# A minibinder interface on a peptidase M15B domain-containing protein

## The starting design

The starting design was a 63-residue minibinder with two helices and a connecting loop at its interface with the target, a peptidase M15B domain-containing protein from Gammaproteobacteria. All structures and binding effects described here were predicted by computation, and none was measured.

Target sequence: MNEKTATPDDRDYDQRILEIHQELGVPEHYAHDRGLRLFEEALSLVTAEVDTNGKVHRLTEKTSTLWKRMKYAATKDGIHLILVSGFRDVDYQVGLIRKKLDQGKSIDDILKVLAAPGFSEHHTGRAIDLTSPDCPPCTERFEHTDAFAWLNMHAREFGFSMSFPRGNRHGFIYEPWHWAFHDSSEFL

Starting binder sequence: SEEDEKIIKYYLKLLNNYEELKEIYENPPPDFSPDMKEIYSNALKSLKKTIISYYEKHIKPRQ

Predicted structure:
Amino acid sequence: MNEKTATPDDRDYDQRILEIHQELGVPEHYAHDRGLRLFEEALSLVTAEVDTNGKVHRLTEKTSTLWKRMKYAATKDGIHLILVSGFRDVDYQVGLIRKKLDQGKSIDDILKVLAAPGFSEHHTGRAIDLTSPDCPPCTERFEHTDAFAWLNMHAREFGFSMSFPRGNRHGFIYEPWHWAFHDSSEFL
Amino acid sequence: SEEDEKIIKYYLKLLNNYEELKEIYENPPPDFSPDMKEIYSNALKSLKKTIISYYEKHIKPRQ
Repeated sequence: MNEKTATPDDRDYDQRILEIHQELGVPEHYAHDRGLRLFEEALSLVTAEVDTNGKVHRLTEKTSTLWKRMKYAATKDGIHLILVSGFRDVDYQVGLIRKKLDQGKSIDDILKVLAAPGFSEHHTGRAIDLTSPDCPPCTERFEHTDAFAWLNMHAREFGFSMSFPRGNRHGFIYEPWHWAFHDSSEFL
Repeated sequence: SEEDEKIIKYYLKLLNNYEELKEIYENPPPDFSPDMKEIYSNALKSLKKTIISYYEKHIKPRQ
């Protein structure tokens, strides 16, 4: 029918994501049904931290700066924030989903817990998963910690907000550990 | 003192978390993804170091 008029800027990425979704069985209307937007992979990243297993956690430069300021401020208040996860590229997200498919899980059930490739906020390099020494990583138990209380009081001062509160419109489980940096000067 | 009580309570939370992490790592739920196994391995190693450091800095001197 209509031939697409090429624009040079992001057609390869959109097409790459579409092909991945078709291969994995992601529903055609996934993004629309959940009110999700496509996230491009961050092109400029810095090492924010290296964990005790030697895994490098990357963030955008501005996110890394504000994360370190927030972590320092929390530490001064006796709160120890631990970075569990930062930047994830599309191939990493595909790998997570494919392993669950290989375990016999349905794509619909997988997508309640994991974002489809291209739709993870971690692709932006602005999202962080957090824990504290008194809480198992990536559990709802985090909402009962002093660290979580501190984040609710102070995270906005550093540009961070919780992306997936209880009952979120995106169809994800409640993720009290998942916070994302939003630079208000960039939205003007 | 209130400070001593807070310090001891937090230390006990660290010990309890260590036991919970170990139980989850050794007996993972059915949906435990490979990245979660790596995350929990790191958390166990990091928490063990934190417990030792916290004990030496805050608990041992108060005994």

Binder helix 1 lay along the target's proline-rich P133–C138 loop and formed a salt bridge with target R141. Helix 2 also rested on this loop, notably on P137, and reached across to target D51–K55, V84, L96 and K99. The connecting loop met target K100 and K105. Each mutant was built on the running best and compared with it. All edits refer to the binder.

## Contacts around target P133, R141 and T52

The first mutant was L14I/S46E. In helix 1, L14 had packed against target P133, while S46 in helix 2 had only grazed target T52. The mutant outperformed the starting design in silico. I14 contacted both target P133 and D134, and E46 settled against target T52. Nearby, binder S41 gained a hydrogen bond to target N53, although binder N42 lost one to that residue's backbone. The branched isoleucine and longer glutamate may have fitted the surface more closely, but their contributions could not be separated. Both edits were carried forward.

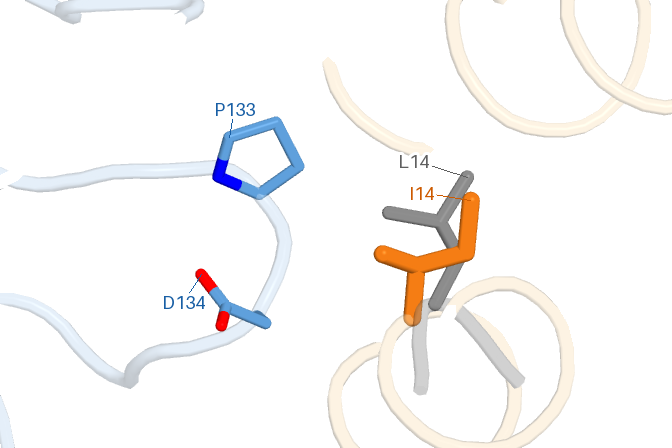
The L14I edit beside target P133 and D134, with the old side chain in gray, the new one in orange and target residues in blue. These views use one predicted model apiece and draw its polar contacts as dashes; only those that persist from model to model count as bonds in the text.

E20D/K49F shortened the helix 1 acid that paired with target R141 and replaced a helix 2 lysine that had brushed target T52. Predicted binding was greatly reduced. D20 still formed the salt bridge, and F49 found no lasting partner. A shorter acid might have constrained the pose, or the phenyl ring might have been left exposed, but the contacts did not account for so large a loss.

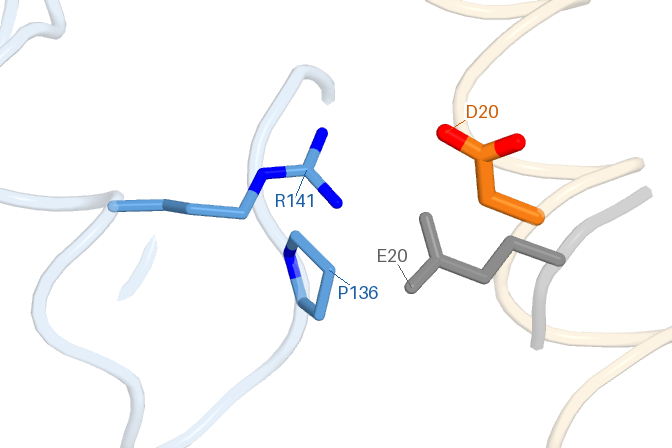
The E20D edit with target P136 and R141.

S41T/N42S/K49H altered three positions in helix 2. S41 had hydrogen-bonded to target N53, N42 had lain against target D51 and hydrogen-bonded to T52, and K49 had been at the edge of that threonine. The modelled interaction got weaker. T41 hardly reached target N53, S42 bonded to target D51 in place of T52, and H49 packed on target T52. Binder E38 also lost its backbone hydrogen bond to target N53. The new contacts probably failed to make up for the disrupted bonding to this polar loop.

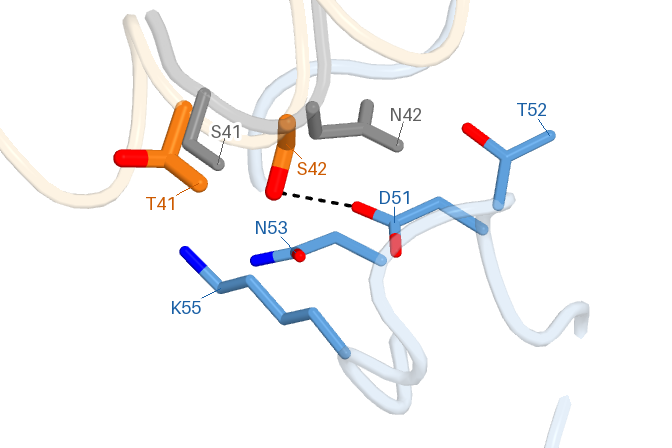
The N42S and S41T edits with target D51, T52, N53 and K55.

## Helix 1 and the proline-rich loop

In K13R/N17Q/E20H, all the edits fell on the target-facing side of helix 1. K13 had contacted target D134, N17 had hydrogen-bonded to the backbone of target P133 while touching D134 and C135, and E20 had paired with target R141. This mutant underperformed the running best by a wide margin in silico. It could not be placed reliably on the target, so its contacts were unknown. Glutamine may have been too long for the backbone bond made by asparagine, and histidine lacked the negative charge that complements arginine.

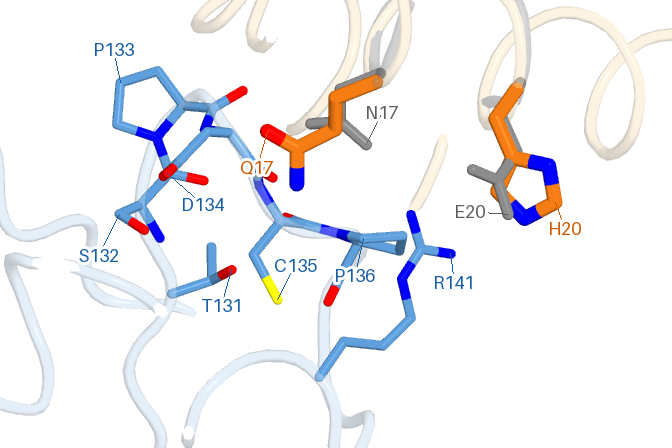
The N17Q and E20H edits, laid onto the earlier design's pose, with target T131–P136 and R141.

E20S/L21R replaced the partner of target R141 together with a leucine that had rested on target P136 and P137. The pair was predicted to destabilize the complex severely, and no dependable binding pose emerged. Removing the acid while putting a positive charge against nonpolar proline rings was a plausible cause, although either edit might have dominated.

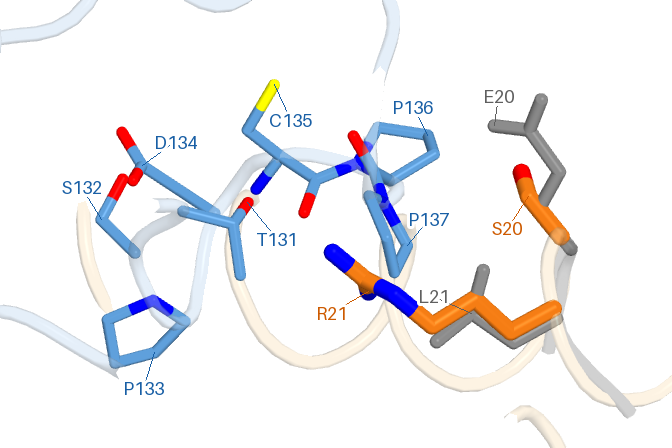
The L21R and E20S edits, laid onto the earlier design's pose, with target T131–P137.

## Both helices and the connecting loop

E20F/D31S/K45S removed charges across the interface. E20 had formed a salt bridge with target R141, loop residue D31 had formed one with target K105, and K45 had touched target T52 and hydrogen-bonded to N53. The combination was predicted to be very harmful. F20 packed on target P136, S31 only skimmed target Q103, and S45 hydrogen-bonded to target T52, with which binder N42 no longer bonded. The lost ion pairs probably outweighed the gains, which included a salt bridge between binder E38 and target K55.

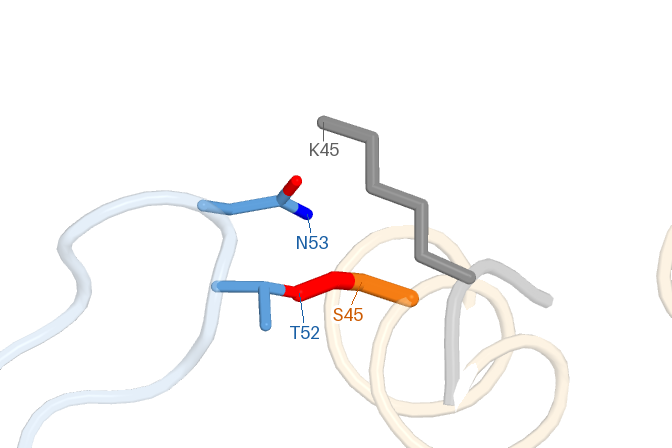
The K45S edit with target T52 and N53.

N42Q/L47M involved two helix 2 residues: N42, which had packed on target D51 and hydrogen-bonded to T52, and L47, which had leaned on target P133. The modelled interaction became much weaker. M47 kept the proline contact. Q42 stayed against target D51 and bonded to T52 through its own backbone, but it also reached the backbone of target L83. Together with the earlier serine variant, this suggested that asparagine's length suited the site, though neither edit at position 42 was tested alone.

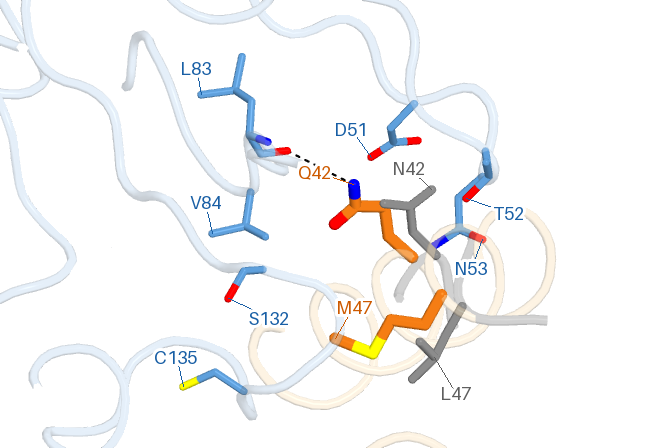
The N42Q and L47M edits with target D51–N53, L83, V84, S132 and C135.

L21V/K22L/P34D combined two edits in helix 1 with one at the start of helix 2. L21 had covered target P136 and P137, K22 had made no persistent contact, and P34 had packed against target K99. Predicted binding was improved. V21 retained both proline contacts, L22 stayed off the target, and D34 added a salt bridge to its packing against target K99. Binder D31 gave up its salt bridge with target K105 for a backbone hydrogen bond to K100, and binder E20 gained contact with target P136. Placing an acid beside a lysine was a likely source of the benefit, although the other edits may have contributed. This mutant became the running best.

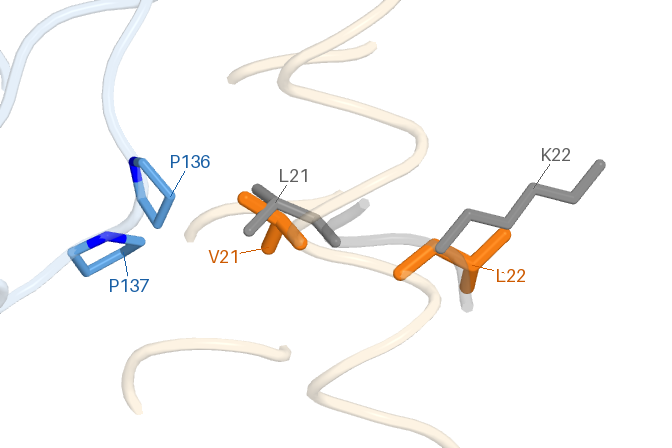
The L21V and K22L edits with target P136 and P137.

Y10P/F32L/E46P changed one residue in each binder segment. Y10 and F32 had only lightly touched target P133 and K100, respectively, whereas E46 had hydrogen-bonded to target T52 and packed on I82. In silico, the mutant underperformed badly. P10 and L32 made no steady contact, and P46 kept only the packing on target I82. Binder D31 also lost its bond to target K100. Proline lacks the amide hydrogen needed for helical hydrogen bonding, so introducing it within both helices may have distorted the binding face.

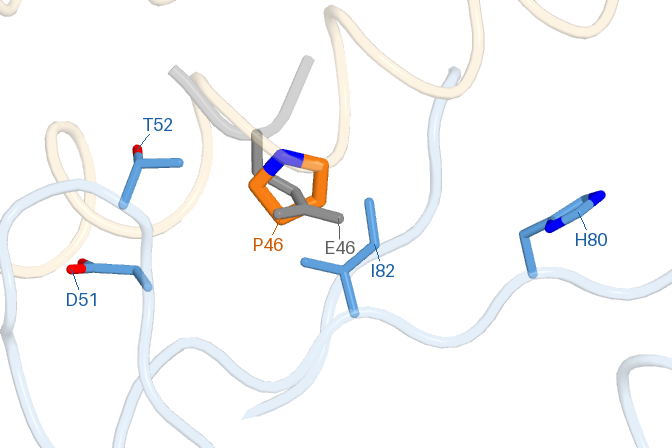
The E46P edit with target D51, T52, H80 and I82.

## Helix 2 between target K55, K99 and P137

E38L/Y40L/K49R was confined to helix 2. E38 had formed a salt bridge with target K55 and a hydrogen bond with Y92. Y40 had packed on target P137 and bonded to its backbone, and K49 had lain against target T52. A large destabilization of the complex was predicted, and the binder's position became uncertain. Leucine could reproduce neither the glutamate's charge nor the tyrosine's hydroxyl, which may have left both sites poorly anchored.

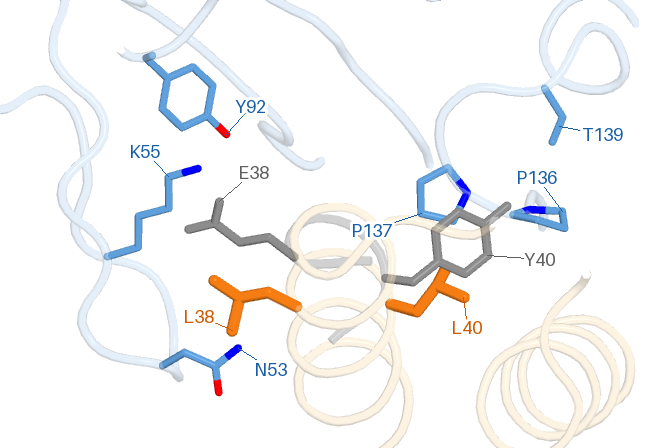
The Y40L and E38L edits with target N53, K55, Y92, P136, P137 and T139.

D34E/E38I/K49R lengthened the aspartate paired with target K99, replaced the glutamate bound to target K55 and Y92, and exchanged the lysine resting on target T52. Predicted binding was reduced. E34 still packed on target K99 but formed no salt bridge, and I38 scarcely touched target K55 and Y92. R49 preserved the contact with target T52, while binder D35 lost its packing on target R88. The missing ion pairs were the likeliest explanation, and the E34 contacts suggested that reach mattered as well as charge.

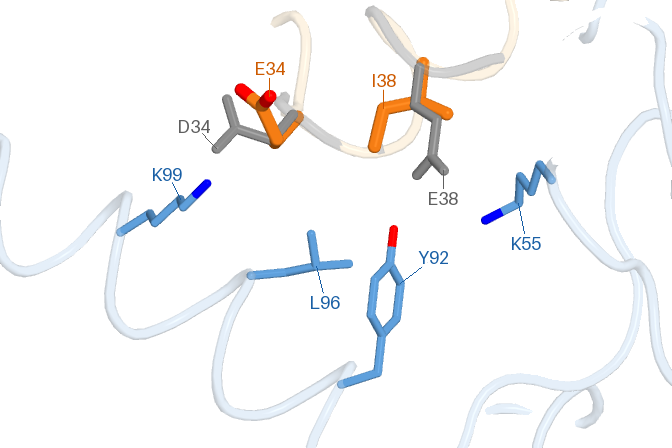
The D34E and E38I edits with target K55, Y92, L96 and K99.

In M36T/I39E/E46R, the original M36 had packed on target C138, I39 had sat against target V84 and P137, and E46 had contacted target T52 and I82. The modelled interaction was far weaker, with no trustworthy pose. Forcing a carboxylate between valine and proline would be expected to be costly. The shorter side chain at position 36 and the charge reversal at position 46 could also have played a part.

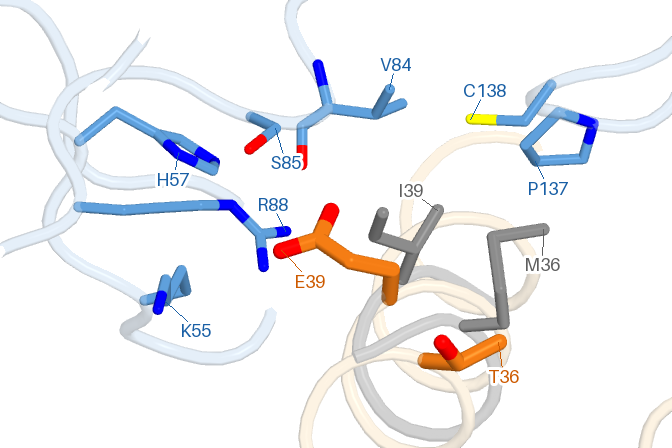
The I39E and M36T edits, laid onto the earlier design's pose, with target K55, H57, V84, S85, R88, P137 and C138.

S33N/D34W/E38W changed a loop serine that had just reached target K100, along with the acids paired with target K99 and K55. These edits were predicted to be highly harmful, and the binder's placement could not be resolved. The tryptophans removed the charge complementarity to the lysines, and their bulk may also have kept helix 2 from seating.

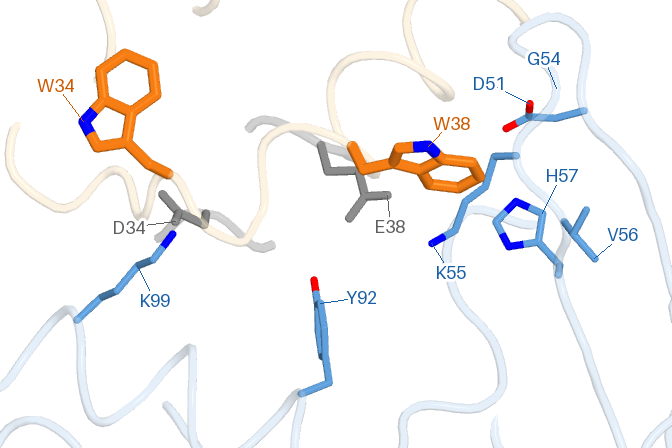
The D34W and E38W edits, laid onto the earlier design's pose, with target D51, G54–H57, Y92 and K99.

P30M/E38D replaced a loop proline at the fringe of target K105 and shortened the glutamate that engaged target K55 and Y92. The mutant underperformed the running best in silico. M30 merely grazed target Q103, and D38 made a backbone hydrogen bond to target N53 but lost both of the glutamate's interactions. Binder N42 regained hydrogen bonds to target T52, while binder K13 lost its salt bridge with target D134 and binder D31 its bond to target K100. Aspartate was probably too short at this site, though the loop edit may also have shifted the pose.

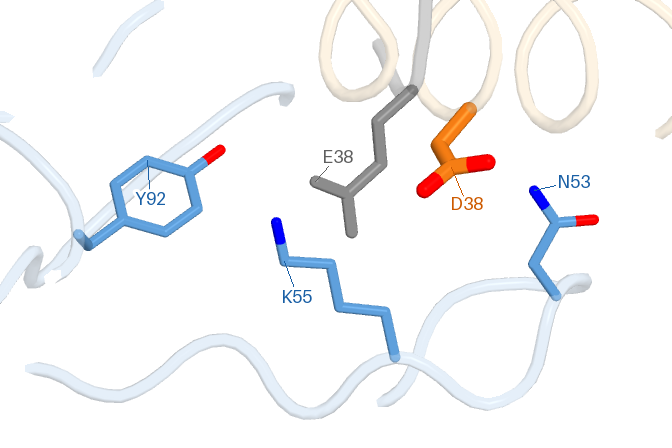
The E38D edit with target N53, K55 and Y92.

E5K/D34P reversed the charge of a helix 1 residue with no stable target contact and returned the partner of target K99 to proline. The edits were predicted to destabilize the complex. K5 remained off the interface, and P34 packed on target K99 without a salt bridge. Neighboring binder D35 lost its salt bridge with target R88 and its packing on R88 and Y92. Because position 5 engaged the target in neither design, this comparison supported a role for D34, although an indirect effect of E5K could not be excluded.

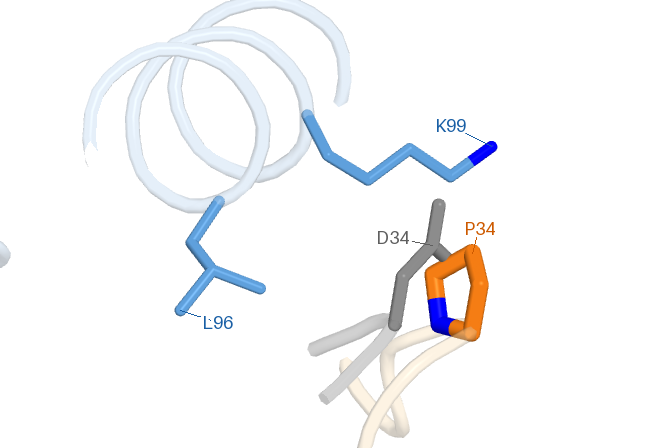
The D34P edit with target L96 and K99.

## The final design and the target's preferences

The best design overall was L21V/K22L/P34D on the L14I/S46E background. It outperformed the starting design by a large margin in silico, and its interface was predicted with confidence.

Final binder sequence: SEEDEKIIKYYLKILNNYEEVLEIYENPPPDFSDDMKEIYSNALKELKKTIISYYEKHIKPRQ

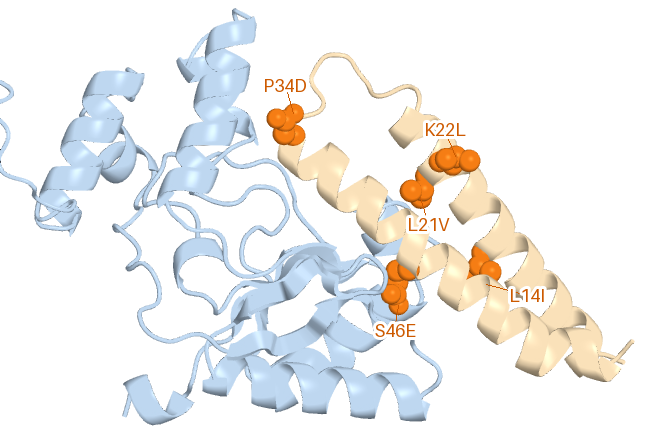
The whole final complex, with the target in pale blue, the binder in pale orange and side chains that differ from the start as orange spheres.

Every mutant combined several edits, so the preferences at single positions remained inferences. The predictions favored nonpolar side chains against the target's P133–C138 loop and V84, supplied by binder I14, V21, M36, I39, A43 and L47. Binder N17 and Y40 complemented this packing with hydrogen bonds to the loop's backbone.

Around that patch, the predictions favored acids of suitable length facing the target's basic residues: binder E20 for R141, D34 for K99, D35 for R88, and E38 for K55 and the adjacent Y92. Binder K13 supplied the opposite charge for target D134. The target's T52–N53 loop was best served by polar side chains, namely binder N42, K45 and E46.

The predictions argued against charges at binder positions 21 and 39, prolines within the helices at positions 10 and 46, and bulky or nonpolar replacements for the interface acids. Even conservative changes in length, such as E20D, D34E, E38D and N42Q, appeared only in mutants with weaker predicted binding, suggesting that this target needs side chains matched in reach as well as in chemistry.